A binder for this site on an IS200/IS605 family transposase from Bacteroidales has to satisfy two kinds of chemistry at once. The mostly helical surface mixes small, aliphatic and aromatic residues with glutamate, arginine and lysine. Covering nonpolar surface is generally favorable, but stripping water from a nearby charge is costly unless a partner compensates.

The target sequence: MANTYVSNNVHIVFHTKTGGTTIAHDDEGSLYKYMAGIVNATGSHLIEIGGMPDHVHMLVSVTKTIALADLVRTIKAESSRWLKRYSPIYNQFAWQEGYGAFSVSVSLKSKVIQYIRNQEHHHEKRTFAEEFKVFLDAYGIEYDHRYL

The starting binder, a nanobody of 126 residues: QVQLQESGGGLVQAGGSLRLSCAASGRTSGINFMGWYRQAPGKEREFVATISSGGSTYYADSVKGRFTISRDNAKNTVYLQMNSLKPEDTAVYYCAALDMERRPDDPNIRDIGVYWGQGTQVTVSS

The predicted pose of the binder on its target:
């Protein structure tokens, strides 16, 4: 611990199951607080969260003791369980399988925070799929258009 | 209201072991994570270990391999087995529970809260 220094910031995105229940606007605040609790309970730290009814963006300082896939799986599983207990409108709620995760340098951290805070503005003219494709292209990640 | 009762703290020699217990009582159905944080004098409270209701465990790097968290769901009790204790483990250990049930200002929306115990002192002498 004393000689190990880590800065591991990851921009995580995922969306609700295609064709399924989306997140009511009035419930977003409570969901986001719960997701912060989940992240902190794994030893990681949530820097910023935002989203739309159909998707969530998170900027997370990921602790070195958890695999990224395990962190995202925990966030998705626990938030889904919470939503189903929160209101009957979520009885059939599910996250879409898969997620995006993009490394964020310290120099870009503020830009990513502002991007996450301004999600409603970004999606006035753009769907999640269009946004996600932009990130995949920018990071040089090959993908199957059928699975966005 | 959730009440958390810690026990098992004390004085132990370096290399020794202690087992902390934390029993949750009251309205416990909304508790999703339970665990332990610690605070040494003059330092911020830090994450030690947590366990989810489903049994997944998470550890701070400084304790992984030495500490083991476990949970008895029937008793709403979490345990922290602390082995190979070091002087730097000296702290007040706080039980914590993440309760994501009702919000105080909306009876149909749960408030997001962390409940804390009173803390138990662990002192590791050299």
């Amino acid at each position: 611990m004393a000689n190990t220094y880590v800065s591991n910031n990851v921009h995580i995105v995922f969306h609700t199951k295609t064709g399924g229940t989306t997140i009511a606007h009035d419930d977003e605040g409570s969901l986001y607080k719960y997701m912060a609790g989940i992240v902190n309970a794994t030893g990681s730290h949530l820097i910023e969260i935002g989203g739309m009814p159909d998707h969530v963006h998170m900027l997370v300082s990921v602790t070195k003791t958890i695999a990224l896939a395990d962190l995202v799986r925990t966030i998705k599983a626990e938030s889904s369980r919470w939503l189903k207990r929160y209101s009957p409108i979520y009885n059939q709620f599910a996250w879409q399988e898969g997620y995006g995760a993009f490394s964020v340098s310290v120099s870009l951290k503020s830009k990513v925070i502002q991007y996450i805070r301004n999600q409603e503005h970004h999606h006035e003219k753009r769907t999640f799929a269009e946004e996600f494709k932009v990130f995949l292209d920018a990071y040089g990640i090959e993908y199957d258009h059928r699975y966005l | 209201q959730v009440q958390l009762q810690e026990s098992g703290g004390g004085l132990v020699q370096a290399g020794g072991s202690l087992r902390l217990s934390c029993a949750a009582s009251g309205r416990t159905s909304g508790i999703n994570f339970m665990g332990w944080y610690r605070q040494a004098p003059g330092k911020e409270r830090e994450f030690v270990a947590t366990i989810s209701s489903g049994g997944s465990t998470y550890y701070a790097d400084s304790v992984k391999g030495r500490f083991t968290i476990s949970r008895d769901n029937a008793k709403n009790t979490v345990y922290l087995q602390m082995n190979s204790l070091k002087p730097e483990d000296t702290a007040v250990y706080y039980c914590a529970a993440l309760d994501m049930e009702r919000r105080p200002d909306d009876p149909n929306i749960r408030d997001i809260g962390v409940y804390w115990g009173q803390g138990t002192q662990v002192t590791v002498s050299s």

All structures and binding effects described here are model predictions, not experimental findings. Residues are numbered sequentially along each chain, without an antibody numbering scheme. Each round is compared with the template, the best design up to that point.

## Round 1: Phe33 and Tyr59

The binder's Phe33 goes to Tyr and Tyr59 to His. Phe33, in CDR1, rests against target Ile38, Ala41 and Glu78, while Tyr59, in CDR2, makes a backbone hydrogen bond to target Thr65.

This variant is predicted to lose much of its affinity, and the template stays. The model cannot place it reliably on the target. A backbone bond need not depend on its side chain, which casts suspicion on position 33, but the pair does not settle the matter.

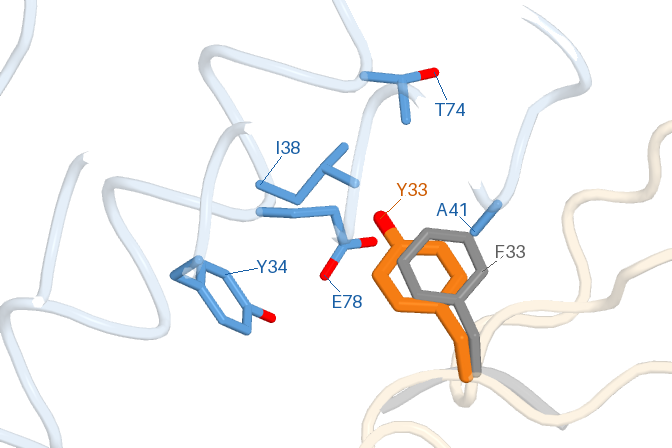
Phe33 to Tyr overlaid on the template's pose, with the old side chain gray, the new one orange, and target residues including Ile38, Ala41 and Glu78 blue. Here and below, any dashes link polar atoms that lie close in one sampled model; only those that persist from model to model count as bonds in the text.

## Round 2: Thr50 and Arg110

The mutations are Thr50 to Met in CDR2 and Arg110 to Val in CDR3. Thr50 touches target Ala41 and hydrogen-bonds to its backbone, whereas Arg110 only grazes target Tyr86.

The binding prediction for the pair is a large loss, and neither is kept. No dependable complex emerges. Methionine is longer than threonine and lacks its hydroxyl, so it plausibly spoils a close polar contact, although Val110 may contribute.

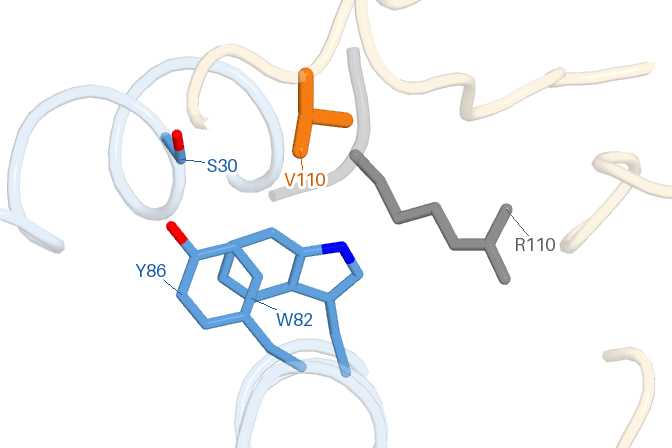
Arg110 to Val, with target Ser30, Trp82 and Tyr86.

## Round 3: Ser29 and Asn32

In CDR1, Ser29 goes to Lys and Asn32 to Tyr. Ser29 has a backbone hydrogen bond to target Arg85, and Asn32 hydrogen-bonds to target Tyr34 and Glu78.

According to the structural model, the pair decreases binding, so the template stands. The new contacts are uncertain. Lysine may be repelled by target Arg85, or tyrosine may offer no substitute for the asparagine's polar interactions.

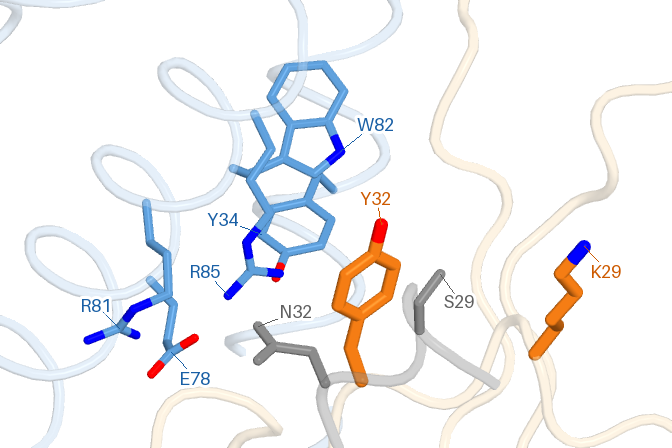
Ser29 to Lys and Asn32 to Tyr, with target Tyr34, Glu78, Arg81 and Arg85.

## Round 4: Phe33

Phe33 to Ile replaces the ring that meets target Ile38, Ala41 and Glu78 with a branched aliphatic group.

Predicted binding is far down against the template, and the mutation is dropped. With no trustworthy geometry to inspect, the inference is that hydrophobicity alone is insufficient: isoleucine has neither the reach nor the flat face of phenylalanine.

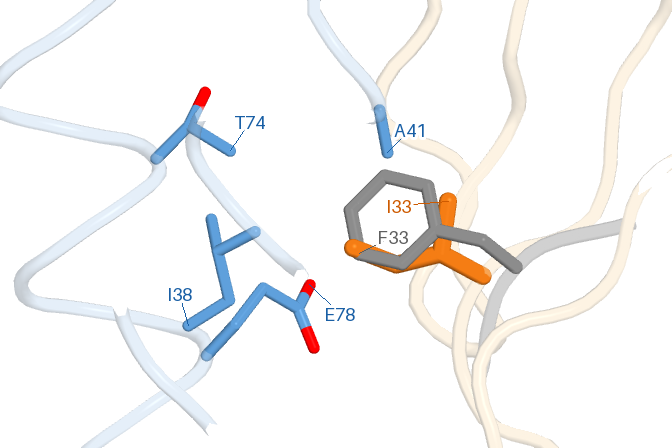
Phe33 to Ile, with target Ile38, Ala41, Thr74 and Glu78.

## Round 5: Tyr58

Tyr58 to Asp alters a CDR2 residue that lies against target Thr42 and Ile66 and hydrogen-bonds to Thr74.

The model points to a large loss in affinity, and Tyr58 stays. The variant's placement is unresolved. Aspartate probably leaves the nonpolar surface of target Ile66 uncovered while bringing a charge to an uncharged patch.

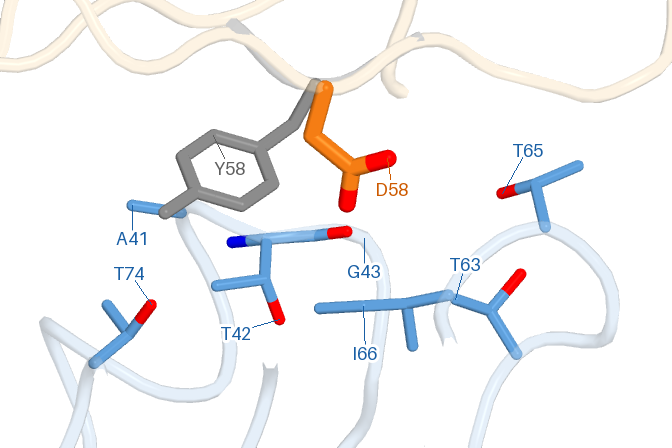
Tyr58 to Asp overlaid on the template's pose, with target Thr42, Ile66 and Thr74.

## Round 6: Ser29 and Ile112

Ser29 to Trp is combined with Ile112 to Trp. Ser29 meets target Arg85 through a backbone hydrogen bond, and Ile112, in CDR3, contacts target Ser30 and Tyr34.

The double tryptophan variant gains predicted affinity and becomes the template. Trp29 now lies against target Arg85, and Trp112 against target Lys33 and Ala36. Elsewhere, binder Arg103 picks up target Tyr86, and binder Pro104 target Ser30. Broad indole rings suit the long side chains of arginine and lysine, which may explain the gain, but neither mutation can be credited alone.

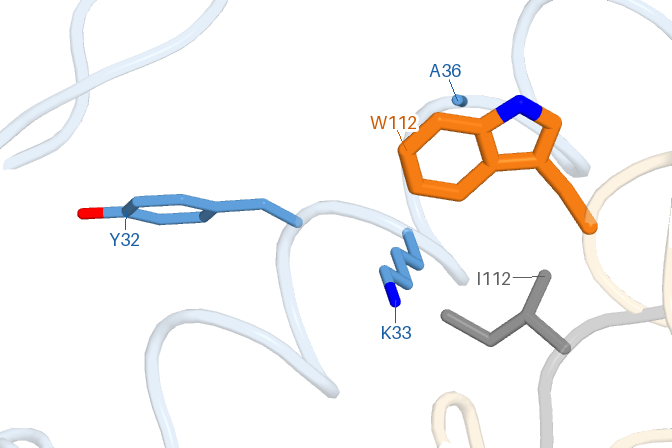
Ile112 to Trp, with the old binder overlaid on the new pose beside target Tyr32, Lys33 and Ala36.

## Round 7: Thr50 and Tyr58

In CDR2, Thr50 goes to Ile and Tyr58 to Trp. Thr50 hydrogen-bonds to the backbone of target Ala41, and Tyr58 to target Thr74 while covering Thr42 and Ile66.

The computed verdict is a large loss of binding, and the template is unchanged. The model finds no convincing arrangement. Both mutations remove a hydroxyl and add bulk, so lost hydrogen bonds or crowding could be responsible.

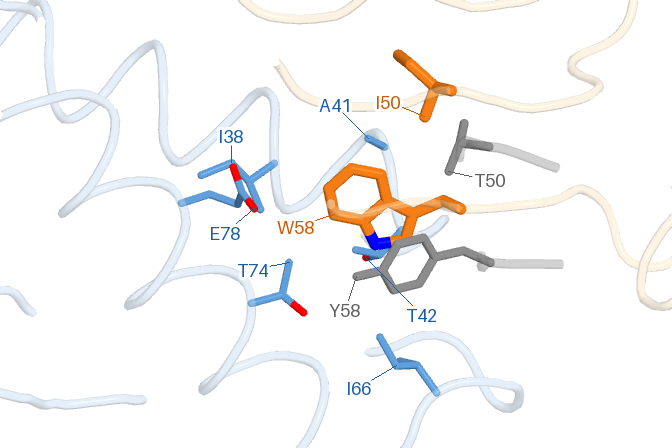
Thr50 to Ile and Tyr58 to Trp, with target Ala41, Thr42, Ile66 and Thr74.

## Round 8: Asn32 and Met100

Asn32 to Tyr is paired with Met100 to Val. Asn32 hydrogen-bonds to target Tyr34 and Glu78. Met100, in CDR3, lies among target Tyr34, Trp82 and Arg85, with a backbone hydrogen bond to Trp82.

In the structural model these mutations sharply decrease binding, and both are discarded. Their contacts cannot be read reliably. Valine may be too short to fill the methionine's place, though Tyr32 also appears in the unfavorable pair of round 3.

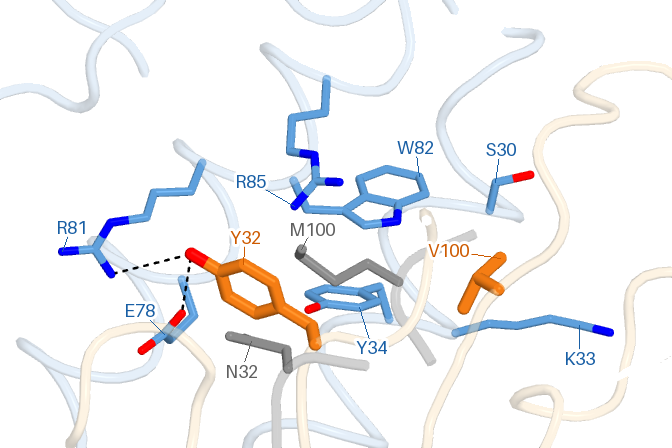
Asn32 to Tyr and Met100 to Val, with target Tyr34, Glu78, Trp82 and Arg85.

## Round 9: Asn32 and Phe33

Asn32 to Leu and Phe33 to Asn reverse the polarity of two neighbors. Asn32 bonds to target Tyr34 and Glu78, and in this template Phe33 contacts target Ala41 and Glu78.

Modelled binding falls far below that of the template, which is retained. No clear binding mode results. Leucine's side chain cannot hydrogen-bond and asparagine cannot supply a ring's surface, and either deficit might suffice.

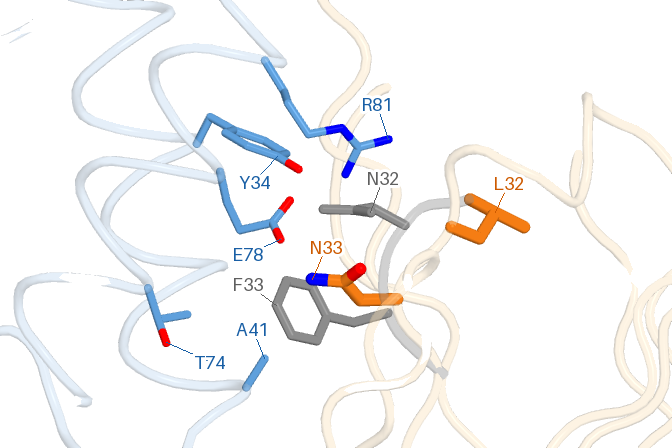
Asn32 to Leu and Phe33 to Asn overlaid on the template's pose, with target Tyr34, Ala41 and Glu78.

## Round 10: Ser52 and Tyr58

Ser52 goes to Asp and Tyr58 to Lys. Ser52, in CDR2, has no persistent partner, while Tyr58 engages target Thr42, Ile66 and Thr74.

The expected result is a large loss in affinity, and the pair is set aside. The complex is poorly defined. As in round 5, a charge replaces the ring at position 58, the likelier cause, although Asp52 is not tested separately.

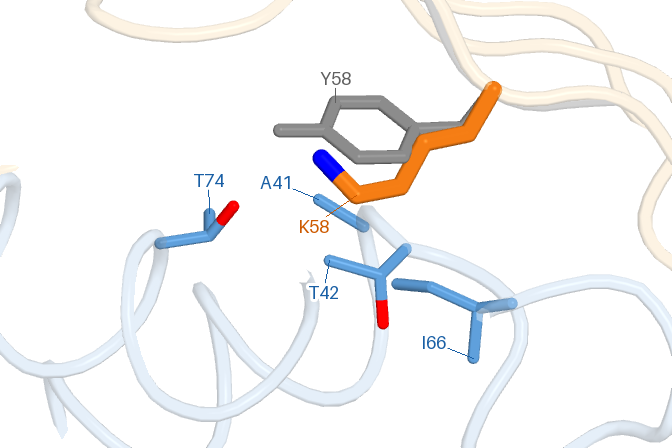
Tyr58 to Lys overlaid on the template's pose, with target Thr42, Ile66 and Thr74.

## Round 11: Phe33

Phe33 to Gln substitutes a flexible amide for the ring beside target Ala41 and Glu78.

The glutamine variant suffers a large predicted loss of affinity and is not kept. It settles into no reliable orientation. An amide could in principle bond to glutamate, but that apparently cannot replace the ring's packing.

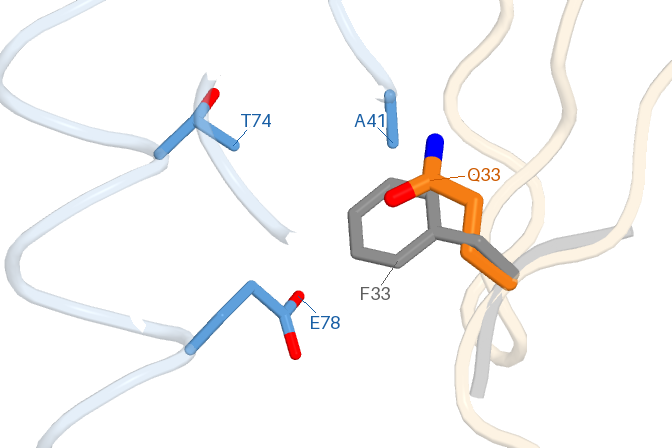
Phe33 to Gln overlaid on the template's pose, with target Ala41, Thr74 and Glu78.

## Round 12: Asn32

Asn32 to Arg puts a long cation in place of the amide that hydrogen-bonds to target Tyr34 and Glu78.

The binding prediction is a large gain, and Arg32 joins Trp29 and Trp112 in the template. The old hydrogen bonds give way to a salt bridge with target Glu78 and close contact with both Glu78 and Arg81. The ion pair and added packing appear to outweigh repulsion from target Arg81, perhaps because the glutamate partly offsets both positive charges.

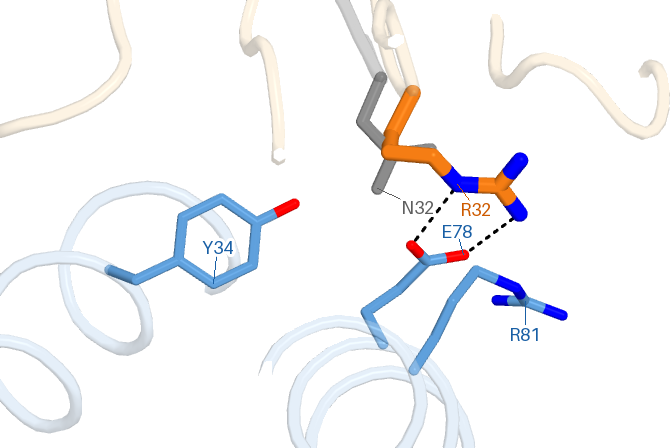
Asn32 to Arg, with target Tyr34, Glu78 and Arg81.

## Round 13: Arg103

Arg103 to Phe changes a CDR3 residue that leans on target Tyr86.

According to the model, the mutation decreases binding, so Arg103 stays. The phenylalanine contacts target Lys33, Tyr34 and Trp82 instead, and binder Tyr37, in the framework, loses its hydrogen bond to the backbone of target Asn40. The new packing may come at the price of shifting the binder.

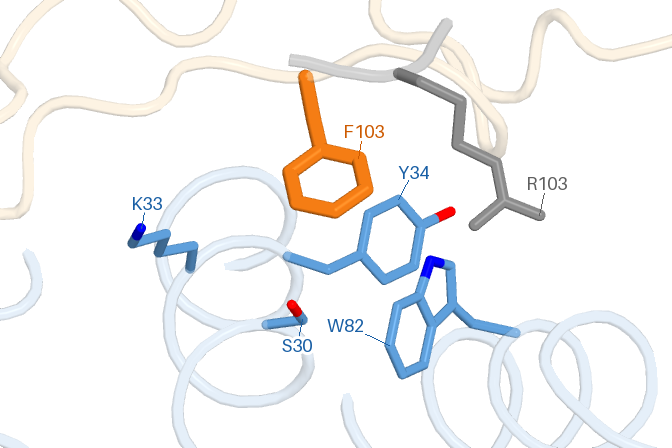
Arg103 to Phe, with the old binder overlaid on the new pose beside target Lys33, Tyr34 and Trp82.

## Round 14: Tyr59 and Leu98

Tyr59 goes to Phe and Leu98 to Lys. Tyr59 has its backbone bond to target Thr65, and Leu98, in CDR3, covers target Tyr34, Gly37 and Ile38.

Computed binding is far down, and the template holds. The variant cannot be positioned with confidence. Phenylalanine should preserve a backbone bond, so the more probable cause is the lysine's charge against a nonpolar stretch of helix.

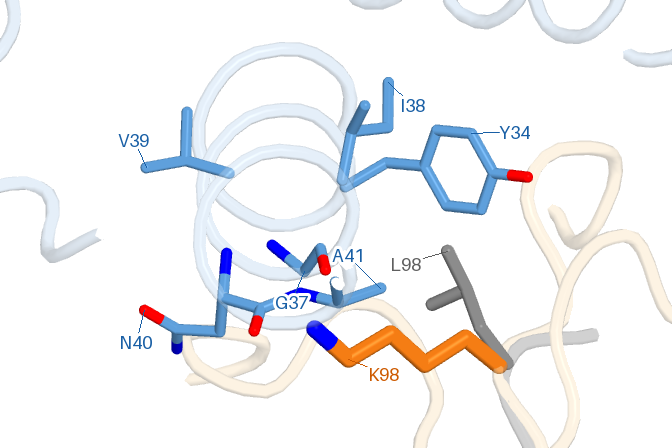
Leu98 to Lys overlaid on the template's pose, with target Tyr34, Gly37 and Ile38.

## Round 15: Phe33

Phe33 to Lys introduces a positive charge where the ring meets target Ala41 and Glu78.

The prediction reads as a large loss in affinity, and Phe33 remains. No credible structure shows whether lysine reaches the glutamate. A cation suits neighboring position 32, but this position seems to depend on shape.

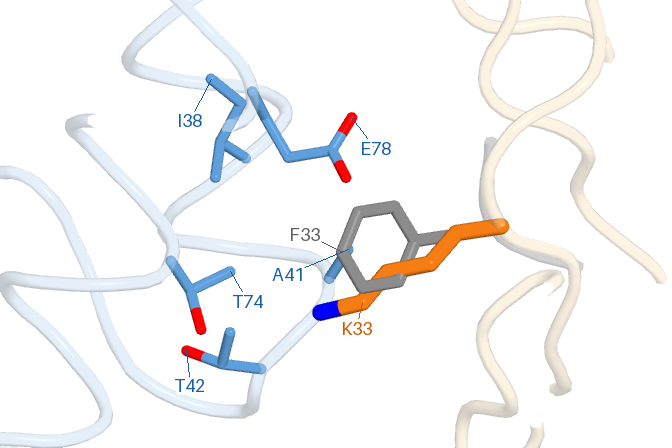
Phe33 to Lys overlaid on the template's pose, with target Ile38, Ala41 and Glu78.

## Round 16: Met100

Met100 to Tyr replaces a side chain now lying among target Tyr34, Arg81 and Arg85, at a position with a backbone bond to target Trp82.

The tyrosine variant is predicted to lose affinity heavily and is left behind. Its contacts are undetermined. A rigid ring may not fit where methionine can bend between large neighbors.

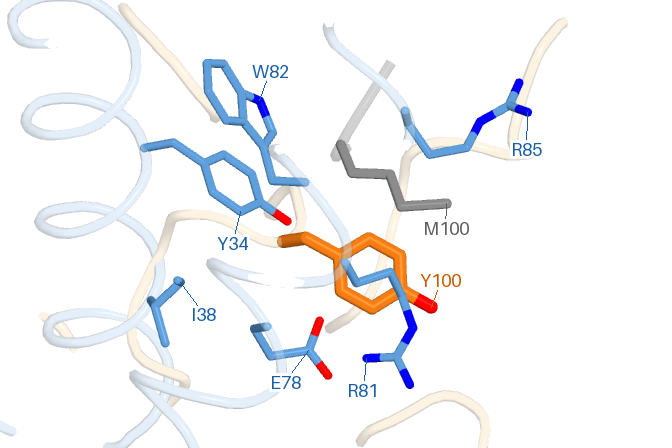
Met100 to Tyr overlaid on the template's pose, with target Tyr34, Arg81, Trp82 and Arg85.

## Round 17: Pro107 and Asn108

Pro107 to Tyr and Asn108 to Trp alter CDR3 residues that make no lasting contact with the target.

The computed verdict is essentially no change in binding, and the template is kept. Neither new ring engages the target consistently, which suggests that aromatic surface adds little without a partner.

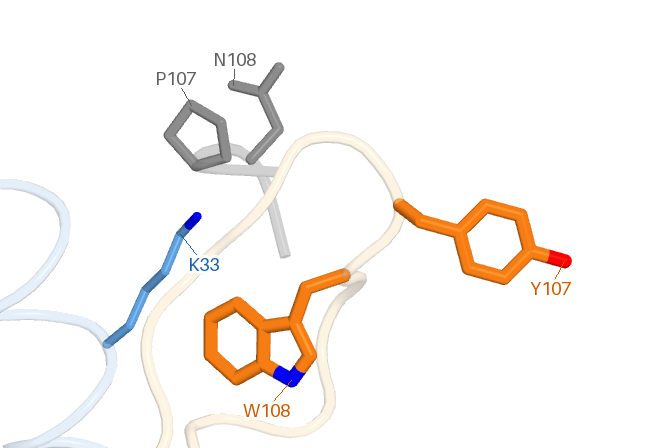
Pro107 to Tyr and Asn108 to Trp, with the old binder overlaid on the new pose and target Lys33 drawn.

## Round 18: Phe33

Phe33 to Tyr, now on its own, adds a hydroxyl to the ring touching target Ala41 and Glu78.

In the structural model the mutation greatly decreases binding, and it is not adopted. Tyr33 keeps the ring's contacts and even hydrogen-bonds to target Glu78. However, binder Arg32 loses its packing against that glutamate, and binder Trp29 and Met100 lose theirs against target Arg85. Accommodating the hydroxyl seems to cost more in neighboring contacts than the new bond repays.

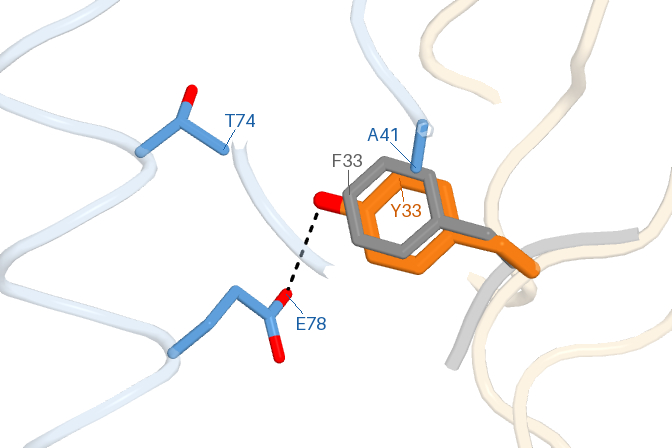
Phe33 to Tyr, with target Ala41, Thr74 and Glu78.

## What the target asks of a binder

The best design of the series carries Ser29 to Trp, Asn32 to Arg and Ile112 to Trp. It is predicted to bind far better than the starting design, and its interface is modelled with confidence.

Its sequence: QVQLQESGGGLVQAGGSLRLSCAASGRTWGIRFMGWYRQAPGKEREFVATISSGGSTYYADSVKGRFTISRDNAKNTVYLQMNSLKPEDTAVYYCAALDMERRPDDPNIRDWGVYWGQGTQVTVSS

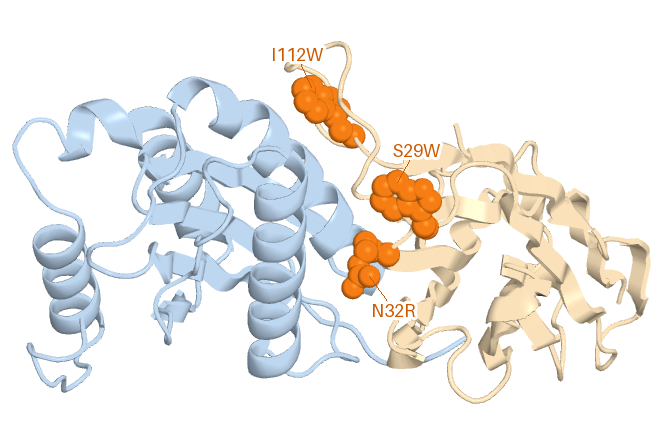
The whole final complex, with the target pale blue, the binder pale orange, and side chains that differ from the start as orange spheres.

The predictions favor a closely fitted, largely nonpolar center around target Ala41. Binder position 33 wants phenylalanine, since Ile, Gln, Lys and even Tyr each fare far worse. Tyrosine at 58 suits target Thr42 and Ile66, and flexible methionine at 100 suits the space among target Tyr34, Arg81 and Arg85. Paired mutations suggest, less firmly, keeping the small hydroxyl side chain of Thr50 and the nonpolar Leu98.

Among the target's charged residues, the clearest predicted benefit is arginine at binder position 32, paired with target Glu78. Tryptophans at 29 and 112 are favored together, against target Arg85 and Lys33 respectively, and arginine is preferred to phenylalanine at 103. The modelled interface also includes binder Phe47 over target Ala41 to Gly43, and salt bridges from binder Asp61 to target Lys64 and from binder Glu101 to target Arg85, none tested by mutation.

The predictions argue against charge at binder positions 33, 58 and probably 98, and against gaining a local contact at the expense of established ones. They give no reward for large rings at 107 and 108, where the target offers no steady partner.